The starting design is a 70-residue minibinder that pairs a short strand with the edge of a target sheet and rests two helices against the neighbouring strands and loops. Its target is a YchJ-like middle NTF2-like domain-containing protein from Sutterella. All structures and changes in binding described here come from computation, not experiment.

Target sequence: MLLVPKAKNLPKAKSSLSVGLCPCGSGRRFADCCGVYLSGGSQALGAPTPEALMRSRYSAYACGDDAYVLATWAPETRPSRLFEPGEARPKWMKLKVLGHSTAADGQSGEVHFRAVARTAHGALKMEEHSHFRRDEEGHWLYVSGEVLGT

Starting binder: QLKIKVYGLIALYYFILQVYLKKNPKPKEIMEKFIEVYEEALEKAKSSGSPEERSEKVHQAVRKFIKSLQ

Predicted structure:
Amino acid sequence: MLLVPKAKNLPKAKSSLSVGLCPCGSGRRFADCCGVYLSGGSQALGAPTPEALMRSRYSAYACGDDAYVLATWAPETRPSRLFEPGEARPKWMKLKVLGHSTAADGQSGEVHFRAVARTAHGALKMEEHSHFRRDEEGHWLYVSGEVLGT
Amino acid sequence: QLKIKVYGLIALYYFILQVYLKKNPKPKEIMEKFIEVYEEALEKAKSSGSPEERSEKVHQAVRKFIKSLQ
């Protein structure tokens, strides 16, 4: 079984992000928004809802906190790494959460979002209906999603 | 529109590939092949290993396909 690094040993986001607005687009400061959940945050791995987890994972992608992204991934769908060595990464520019819900039993949830990034080959626009579940300790994990075909 | 279930990094790769193929003469056929490769890898992986090992086999198959387009 592939080990996933624990959040408390992960590199902290750069200080400029800790004083600026959250990449997730909430309008809150990063340090008071997603930053509390990311590596080194006061509530690391503690996102309380599917929406908060989704926003924090987006912010982690935006600031390069790969370990947080992997640690919040359900084991059955988790890759061993986000990117191959030398692989170009999207530069995330915008996130819009269009909807979210939690099942009546509180154990699963969904988030519908759109995101925009720059890549070496042009603008990337993605839209996904993401599915989340709680683990045995009650933490939210990303499982999978649905995308629309072209 | 067709809804496609995606696991792991497959959603990201799906959208990255769409950008890569903007000027390709047959982007739809390549995207359909991407989905076929992914779905075959999912089926093949069901018979072995831990959930994490199965997920990694699927990701490796998809990464191999993407590299073959370069």
């Amino acid at each position: 079984m592939l080990l996933v690094p624990k959040a408390k040993n992960l590199p902290k986001a750069k200080s400029s992000l800790s004083v600026g607005l959250c990449p997730c687009g909430s309008g809150r400061r990063f340090a008071d928004c997603c930053g509390v959940y990311l590596s080194g945050g006061s509530q690391a791995l503690g996102a309380p809802t599917p929406e908060a987890l989704m926003r924090s994972r987006y912010s982690a992608y935006a600031c390069g906190d790969d370990a947080y992204v992997l640690a919040t991934w359900a084991p059955e769908t988790r890759p061993s790494r986000l990117f191959e060595p030398g692989e170009a990464r999207p530069k995330w520019m915008k996130l819009k959460v269009l909807g979210h819900s939690t099942a009546a039993d509180g154990q699963s949830g969904e988030v519908h979002f759109r995101a925009v990034a720059r890549t070496a080959h042009g603008a990337l626009k993605m839209e996904e209906h993401s599915h989340f579940r709680r683990d045995e300790e009650g933490h939210w994990l990303y499982v999978s999603g649905e995308v629309l075909g072209t | 529109q067709l809804k496609i279930k995606v696991y792991g990094l497959i959603a990201l790769y799906y959208f990255i590939l769409q950008v890569y193929l903007k000027k390709n003469p047959k982007p739809k056929e390549i995207m359909e092949k991407f989905i076929e490769v992914y779905e075959e890898a999912l089926e093949k992986a069901k018979s072995s290993g831990s959930p994490e090992e199965r997920s990694e086999k699927v990701h490796q198959a998809v990464r191999k396909f993407i590299k073959s387009l370069q």

The binder's Leu2, Ile4 and Val6 form backbone hydrogen bonds with target Gly149, Val147 and Gly145. Its first helix lies across a largely hydrophobic surface, and its third follows the target loop from Pro75 to Glu84. Every change is made in the binder and judged against the parent, the best design so far. Residues numbered above 70 always belong to the target.

Does V6L/Y7W confer improved recognition of the target? Val6 sits against target Gly145 and Val147, and Tyr7, in the following loop, against Thr77 and Ser144. Yes, predicted recognition improves, and this variant becomes the parent. Leu6 keeps the backbone bond and the Val147 contact, Trp7 stays on Thr77, and binder Gly8 gains a backbone hydrogen bond to Tyr142. The larger side chains may seat this corner better, though neither is tested alone.

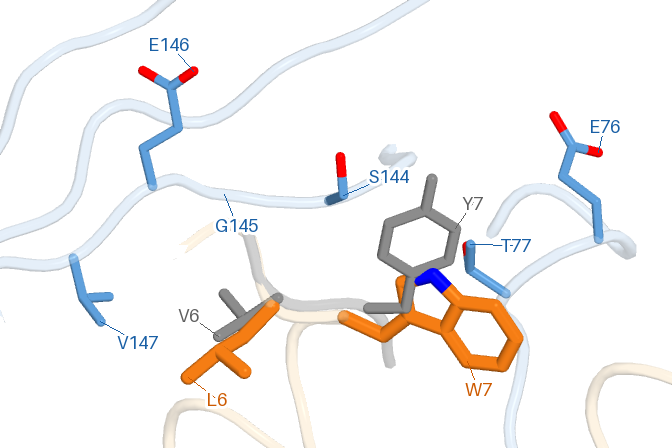
V6L/Y7W near target Thr77, Gly145 and Val147, with old side chains gray, new ones orange and target residues blue. In every panel, a dashed line is a polar contact in that particular model; the discussion ignores those that don't recur across predictions.

Could you help me understand the effect of Y13R/E52L on recognition? Tyr13, in the first helix, hydrogen-bonds to target Glu87, while Glu52, in the third, touches Pro75. Predicted recognition suffers. Arg13 forms a salt bridge with Glu87 and bonds to the Leu82 backbone, and Leu52 touches Pro75 and Arg78. These contacts do not explain the loss, although removing an acid near Arg78 could be costly.

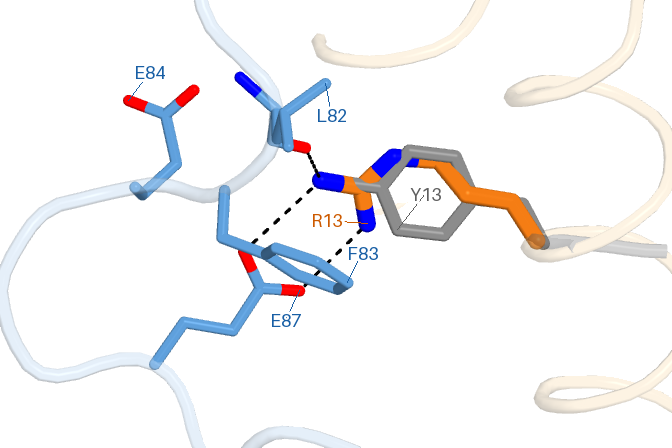
Y13R beside target Leu82, Phe83, Glu84 and Glu87.

Should I prioritize L6A/H59S when choosing which binders to make? Leu6 contacts target Val147, and His59, in the third helix, rests on Pro79. No, deprioritize it; predicted binding falls sharply. Ala6 keeps only the backbone bond, Ser59 hardly reaches Pro79, and the binder shifts. Shrinking both side chains probably removes support from separate parts of the interface.

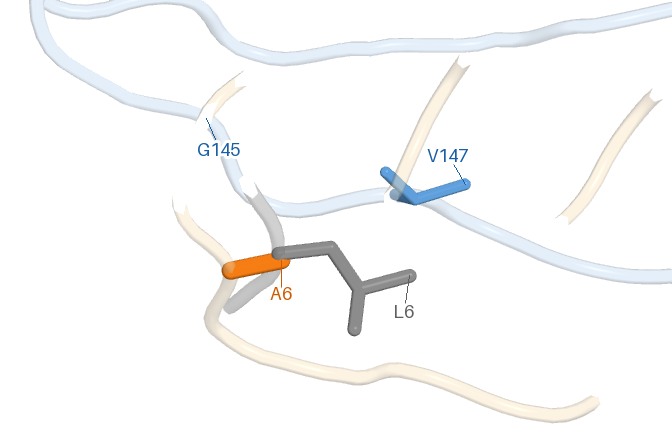
L6A beside target Gly145 and Val147.

Does the Q18K/Y20K/P27A variant gain or lose affinity? Gln18 hydrogen-bonds to target Thr150, Tyr20 leans on His121, and Pro27, in the second helix, makes no lasting contact. Neither; predicted affinity is about the same, so the parent stays. Lys18 still bonds to Thr150, Lys20 still meets His121, and Ala27 remains out of contact. Lysine's long chain and polar tip seem adequate for both roles.

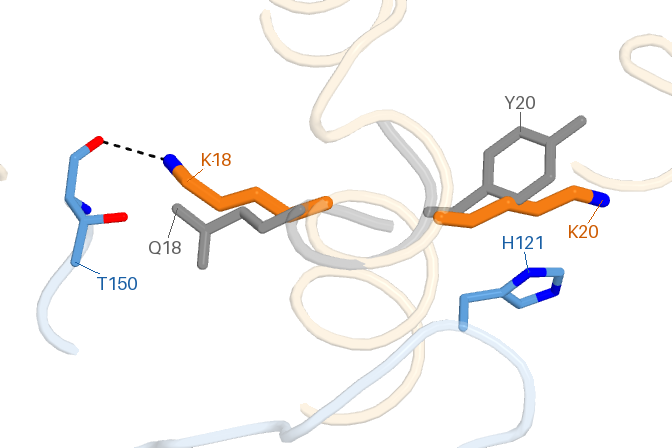
Q18K/Y20K beside target His121 and Thr150.

Does W7T/S55N improve recognition? Trp7 and the third helix's Ser55 both touch target Thr77, and Ser55 also bonds to the Arg78 backbone. No, modelled recognition worsens. Thr7 still reaches Thr77 and Asn55 bonds to the backbones of Glu76 and Arg78, but binder Glu52 leaves Pro75. Losing the broad indole ring, or nudging the helix with a larger residue, may outweigh the added bond.

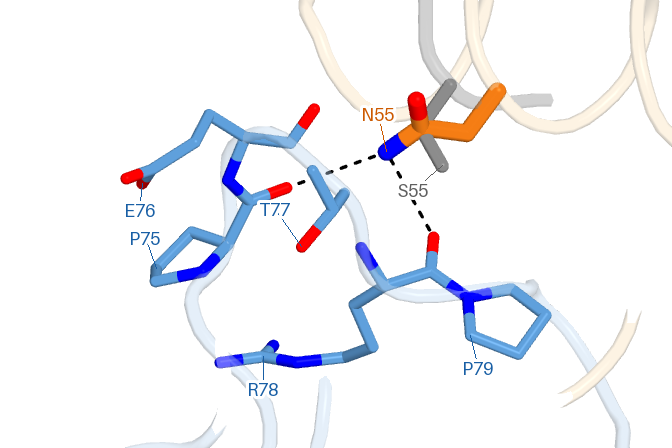
S55N beside the target loop from Pro75 to Pro79.

How does Y14S/E56D/R63F affect recognition? Tyr14 lies against target Val147, Glu56 hydrogen-bonds to Ser80, and Arg63 pairs with Glu84 while bonding to the Arg81 and Leu82 backbones. Predicted recognition suffers greatly, and the binder can no longer be placed reliably. Serine is much smaller than tyrosine, aspartate has less reach than glutamate, and phenylalanine cannot form arginine's polar bonds; any of these could contribute.

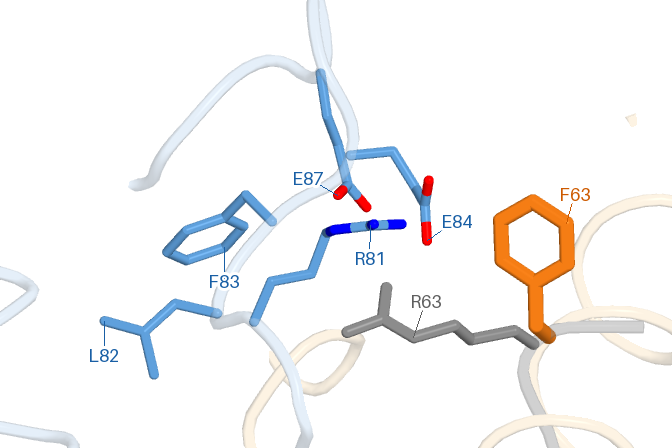
R63F near target Arg81, Leu82 and Glu84, with the variant laid onto the parent's pose.

Is L12V/I16K worth prioritizing? In the first helix, Leu12 nestles against target Phe83, Pro90 and Trp92, and Ile16 against Pro90 and Leu124. No; predicted binding falls. Val12 touches Leu82 and Phe83, while Lys16 forms a salt bridge with Glu87. The binder shifts, and its Leu9 loses Trp73, Pro79 and Leu82. A new charge pair seems a poor exchange for this hydrophobic fit.

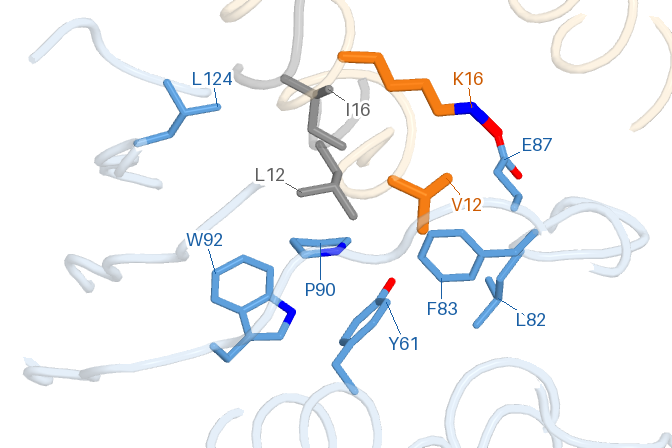
L12V/I16K among target Phe83, Glu87, Pro90, Trp92 and Leu124.

Tell me whether I4L/L9P/E56R gains or loses affinity. Ile4 pairs with the backbone of target Val147, Leu9 touches Trp73, Pro79 and Leu82, and Glu56 bonds to Ser80. It is predicted to lose affinity. Leu4 preserves the pairing, but Pro9 misses Leu82, Arg56 finds no stable partner, and binder Gly8 loses its bond to Tyr142. Proline, which lacks a backbone NH, may reshape the start of the helix.

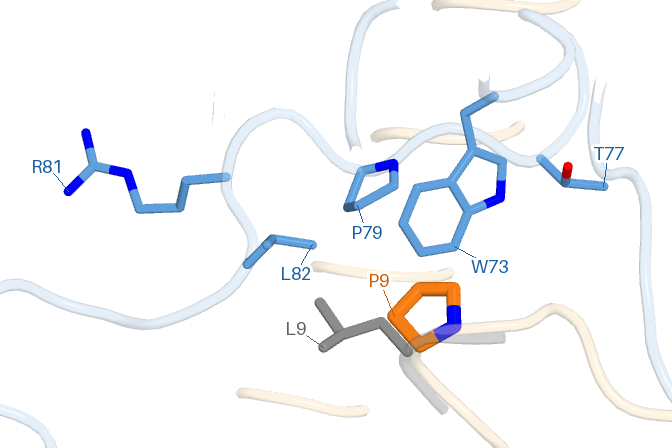
L9P beside target Trp73, Pro79 and Leu82.

Does L6H/I16W confer better recognition? Leu6 makes a nonpolar contact with target Val147, as Ile16 does with Pro90 and Leu124. No, predicted recognition is far worse. His6 keeps the backbone bond but gives up Val147, Trp16 touches Ala88 instead of the old partners, and binder Leu12 loses Trp92. These rings probably fit less well than the aliphatic side chains they replace.

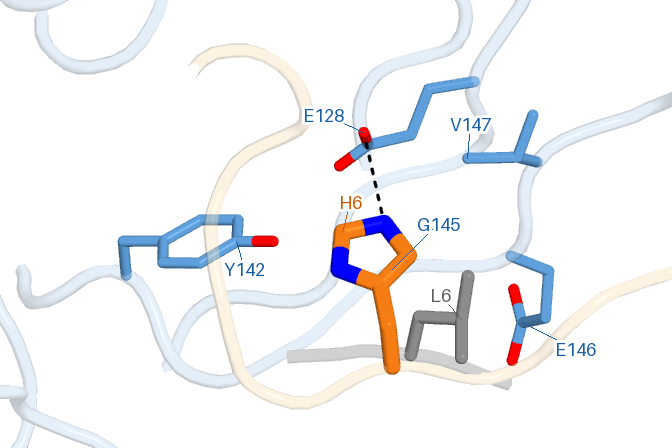
L6H near target Glu128, Tyr142, Gly145 and Val147.

What is the effect of I4H/K5N on recognition? Both positions are in the binder's strand, where Ile4 bonds to the target Val147 backbone and Lys5 only grazes Ser144, Gly145 and Glu146. Predicted recognition suffers badly, with no dependable bound arrangement. Isoleucine favors strand geometry and asparagine generally does not, so the changes may destabilize the strand that pairs with the target.

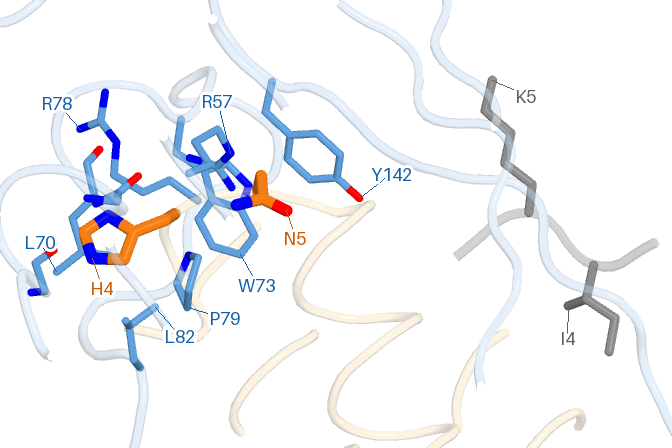
I4H/K5N with the variant laid onto the parent's pose, and target residues including Trp73, Pro79 and Tyr142 drawn.

Should L6I/V19F be high on my list to make? Leu6 touches target Val147, and Val19, late in the first helix, fits against His121, Gly122 and Leu124. No; computed binding drops steeply. Ile6 preserves leucine's contacts, but Phe19 retains only His121, and binder Ile16 loses Leu124. The ring may be too bulky for this turn in the target, though the change at position 6 could also matter.

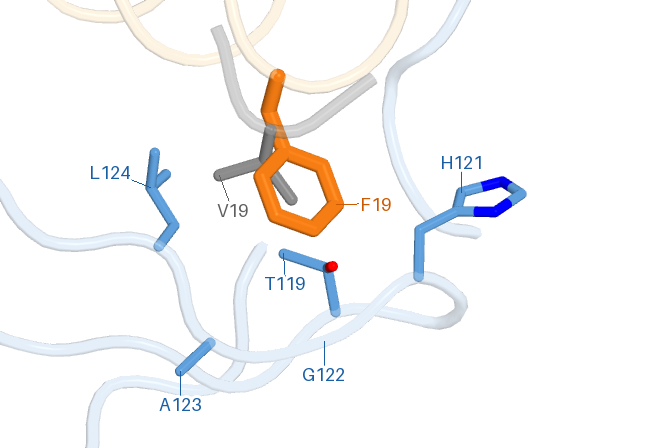
V19F beside target His121, Gly122 and Leu124.

Does L2K/K5P/Y13R gain or lose affinity? Leu2 pairs with the backbone of target Gly149, Lys5 brushes the target strand, and Tyr13 hydrogen-bonds to Glu87. It gains predicted affinity and becomes the new parent. Lys2 keeps the pairing, Pro5 makes only glancing contact, and Arg13 forms a salt bridge with Glu87 and bonds to the Leu82 backbone. Binder Lys3 now touches Glu146. Arginine suits its acidic neighbour and proline may stiffen the strand, but Y13R also appears in a losing variant with E52L, so it cannot take the credit alone.

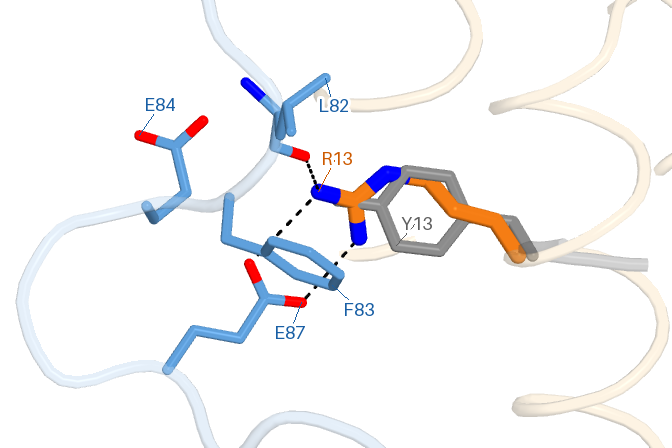
Y13R with target Leu82, Phe83, Glu84 and Glu87.

Does R13I/V19P/S55T improve recognition? Arg13 engages target Glu87 and Leu82, Val19 touches His121, Gly122 and Leu124, and Ser55 bonds to the Thr77 and Arg78 backbones. No, predicted recognition worsens greatly, and the binder's placement becomes uncertain. Isoleucine cannot form a salt bridge, proline may disrupt the helix, and threonine's extra methyl may crowd the target loop.

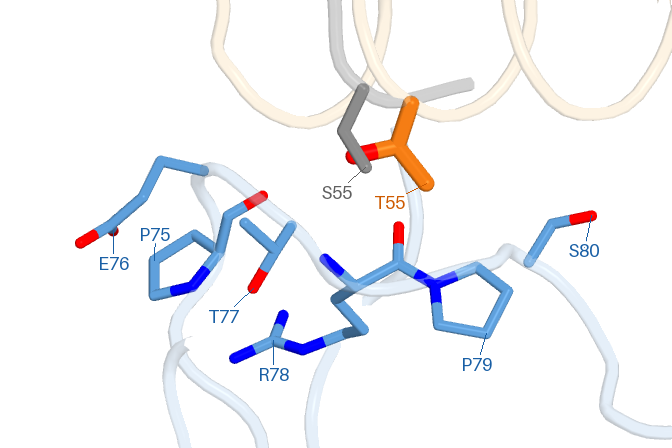
S55T near target Thr77, Arg78 and Pro79, with the variant laid onto the parent's pose.

Can you explain how I4V/S55A/H59F affects recognition? Ile4 pairs with target Val147, Ser55 bonds to the Thr77 and Arg78 backbones, and His59 bonds to the Thr77 backbone while resting on Pro79. Modelled recognition suffers severely, and no trustworthy complex emerges. The alanine and phenylalanine side chains cannot make those hydrogen bonds, which may release the third helix; the smaller Val4 could contribute too.

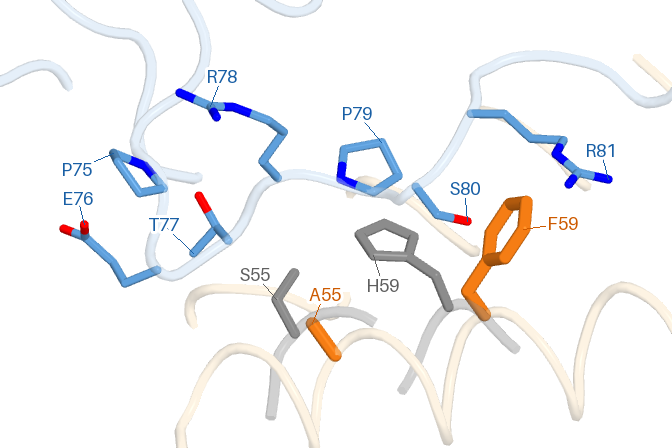
S55A/H59F beside target Thr77, Arg78 and Pro79.

Should I prioritize K2Y/L6I/R63S? Lys2 and Leu6 pair with the backbones of target Gly149 and Gly145, while Arg63 lies along Arg81 and forms a salt bridge with Glu84. No, deprioritize it; predicted binding falls. Tyr2 and Ile6 keep their backbone bonds, but Ser63 loses touch with the target, and bonds from binder Ser55 and Glu56 to the loop backbone disappear. Serine is probably too short to secure this end of the helix.

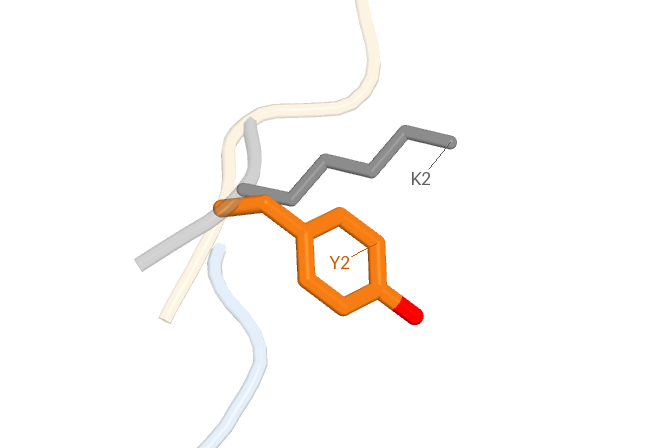
K2Y, with no target residue close enough to be drawn.

Tell me whether R13Y/Q18E gains or loses affinity. Arg13 bonds to target Glu87 and Leu82, whereas Gln18 only skims Thr150. It loses a great deal of predicted affinity. Tyr13 holds no lasting contact, Glu18 touches Leu124, and binder Leu12 loses Pro90. The result fits a useful role for the salt bridge, but an acid beside nonpolar Leu124 may also be unfavorable.

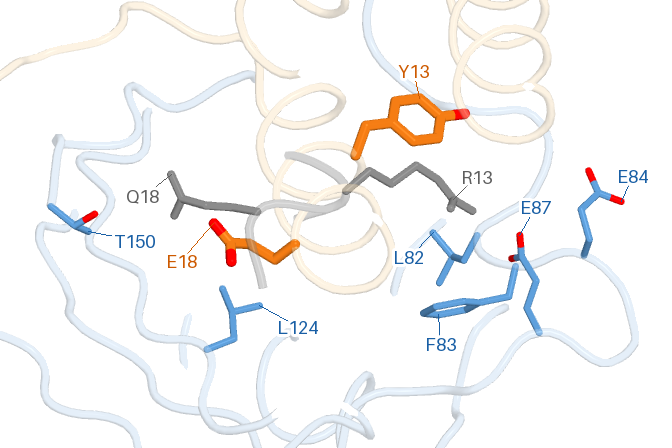
R13Y/Q18E near target Leu82, Glu87, Leu124 and Thr150.

Does K3A/K22L confer improved recognition? Lys3 lies across target Glu146 and Leu148, and Lys22, in the loop after the first helix, just brushes Ala123. No, predicted recognition is much worse. Ala3 scarcely reaches the target strand, Leu22 has no stable contact, and binder Gln1 loses Leu148. Lysine may suit position 3 by laying its chain on Leu148 with its charge near Glu146, though both lysines are removed together.

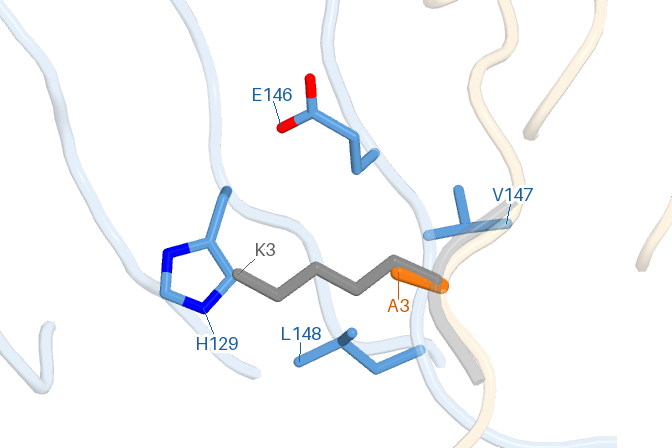
K3A beside target Glu146, Val147 and Leu148.

I wonder what Q1M/E52R does to recognition. Gln1 touches target Leu148, and Glu52 touches Pro75 and the target's Met1. Predicted recognition suffers heavily. The binder's new methionine does not hold on to Leu148, and Arg52 sits close to target Arg78. Repulsion between the arginines is plausible, and the earlier loss with Leu52 also fits a preference for an acid here, although neither change is isolated.

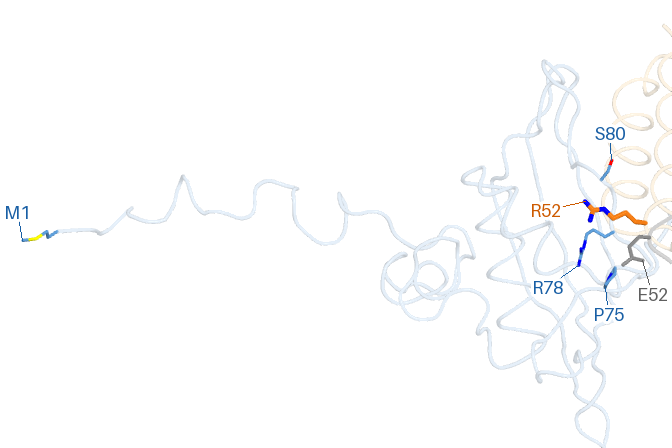
E52R near target Met1, Pro75, Arg78 and Ser80.

Should I put I4E/F15L/V19A forward to be made? Ile4 pairs with target Val147, Phe15 spans Leu124, Met126 and Val147, and Val19 meets His121, Gly122 and Leu124. No; predicted binding falls sharply. Glu4 loses the pairing, and binder Lys2 and Lys3 lose their contacts with Gly149 and Glu146. Leu15 touches Met126 and Thr150, while Ala19 keeps only His121. The strand appears to peel away, and the smaller helix residues cover less of the hydrophobic surface.

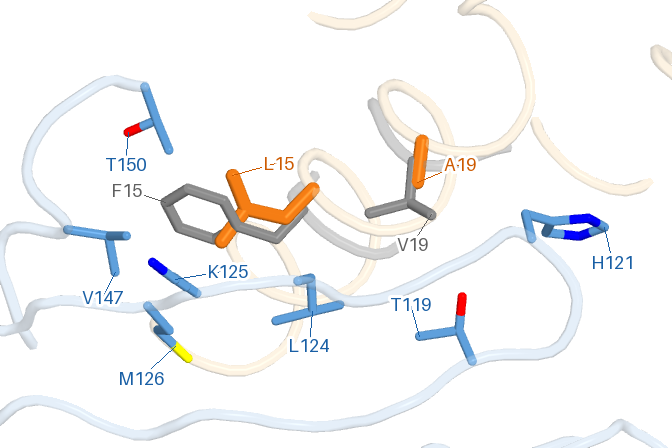
F15L/V19A among target His121, Leu124, Met126, Val147 and Thr150.

The best design overall is the L2K/K5P/Y13R variant, which also carries V6L/Y7W. Its modelled interface is confident, and it is predicted to bind far better than the starting design.

Final binder: QKKIPLWGLIALRYFILQVYLKKNPKPKEIMEKFIEVYEEALEKAKSSGSPEERSEKVHQAVRKFIKSLQ

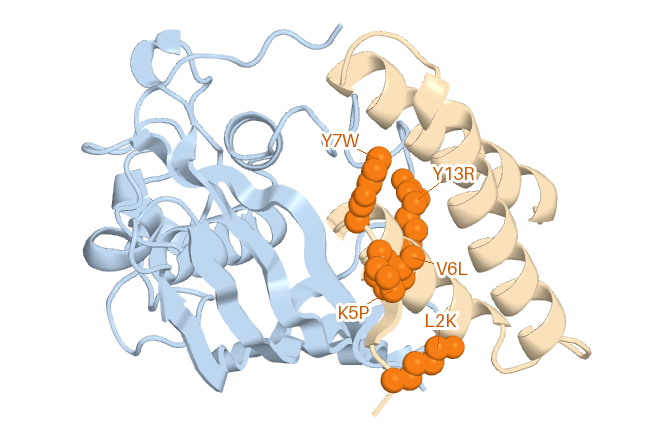
The whole final complex, with the target pale blue, the binder pale orange and side chains that differ from the start as orange spheres.

Although every variant combines changes, together they suggest what this target wants. The predictions favor a binder strand whose positions 2, 4 and 6 pair with target Gly149, Val147 and Gly145, with isoleucine at 4, leucine at 6, lysine at 3 beside Glu146, and tryptophan at 7 against Thr77. In the first helix, they favor well-fitted hydrophobic side chains: Leu9, Leu12, Phe15, Ile16 and Val19, covering the target surface that includes Trp73, Phe83, Trp92, Leu124 and Met126. At its edge, binder Arg13 complements target Glu87, while positions 18 and 20 appear to tolerate lysine.

Along the target loop, the predictions favor polar side chains with the right reach: an acid at binder position 52, Ser55 and His59 for backbone hydrogen bonds, Glu56 for target Ser80, and Arg63 for target Glu84. They argue against polar residues at 4, proline at 9 or 19, shrinking the hydrophobic residues, bulky rings at 16 or 19, a positive charge near target Arg78, and removing the hydrogen-bonding groups that hold the third helix to the loop.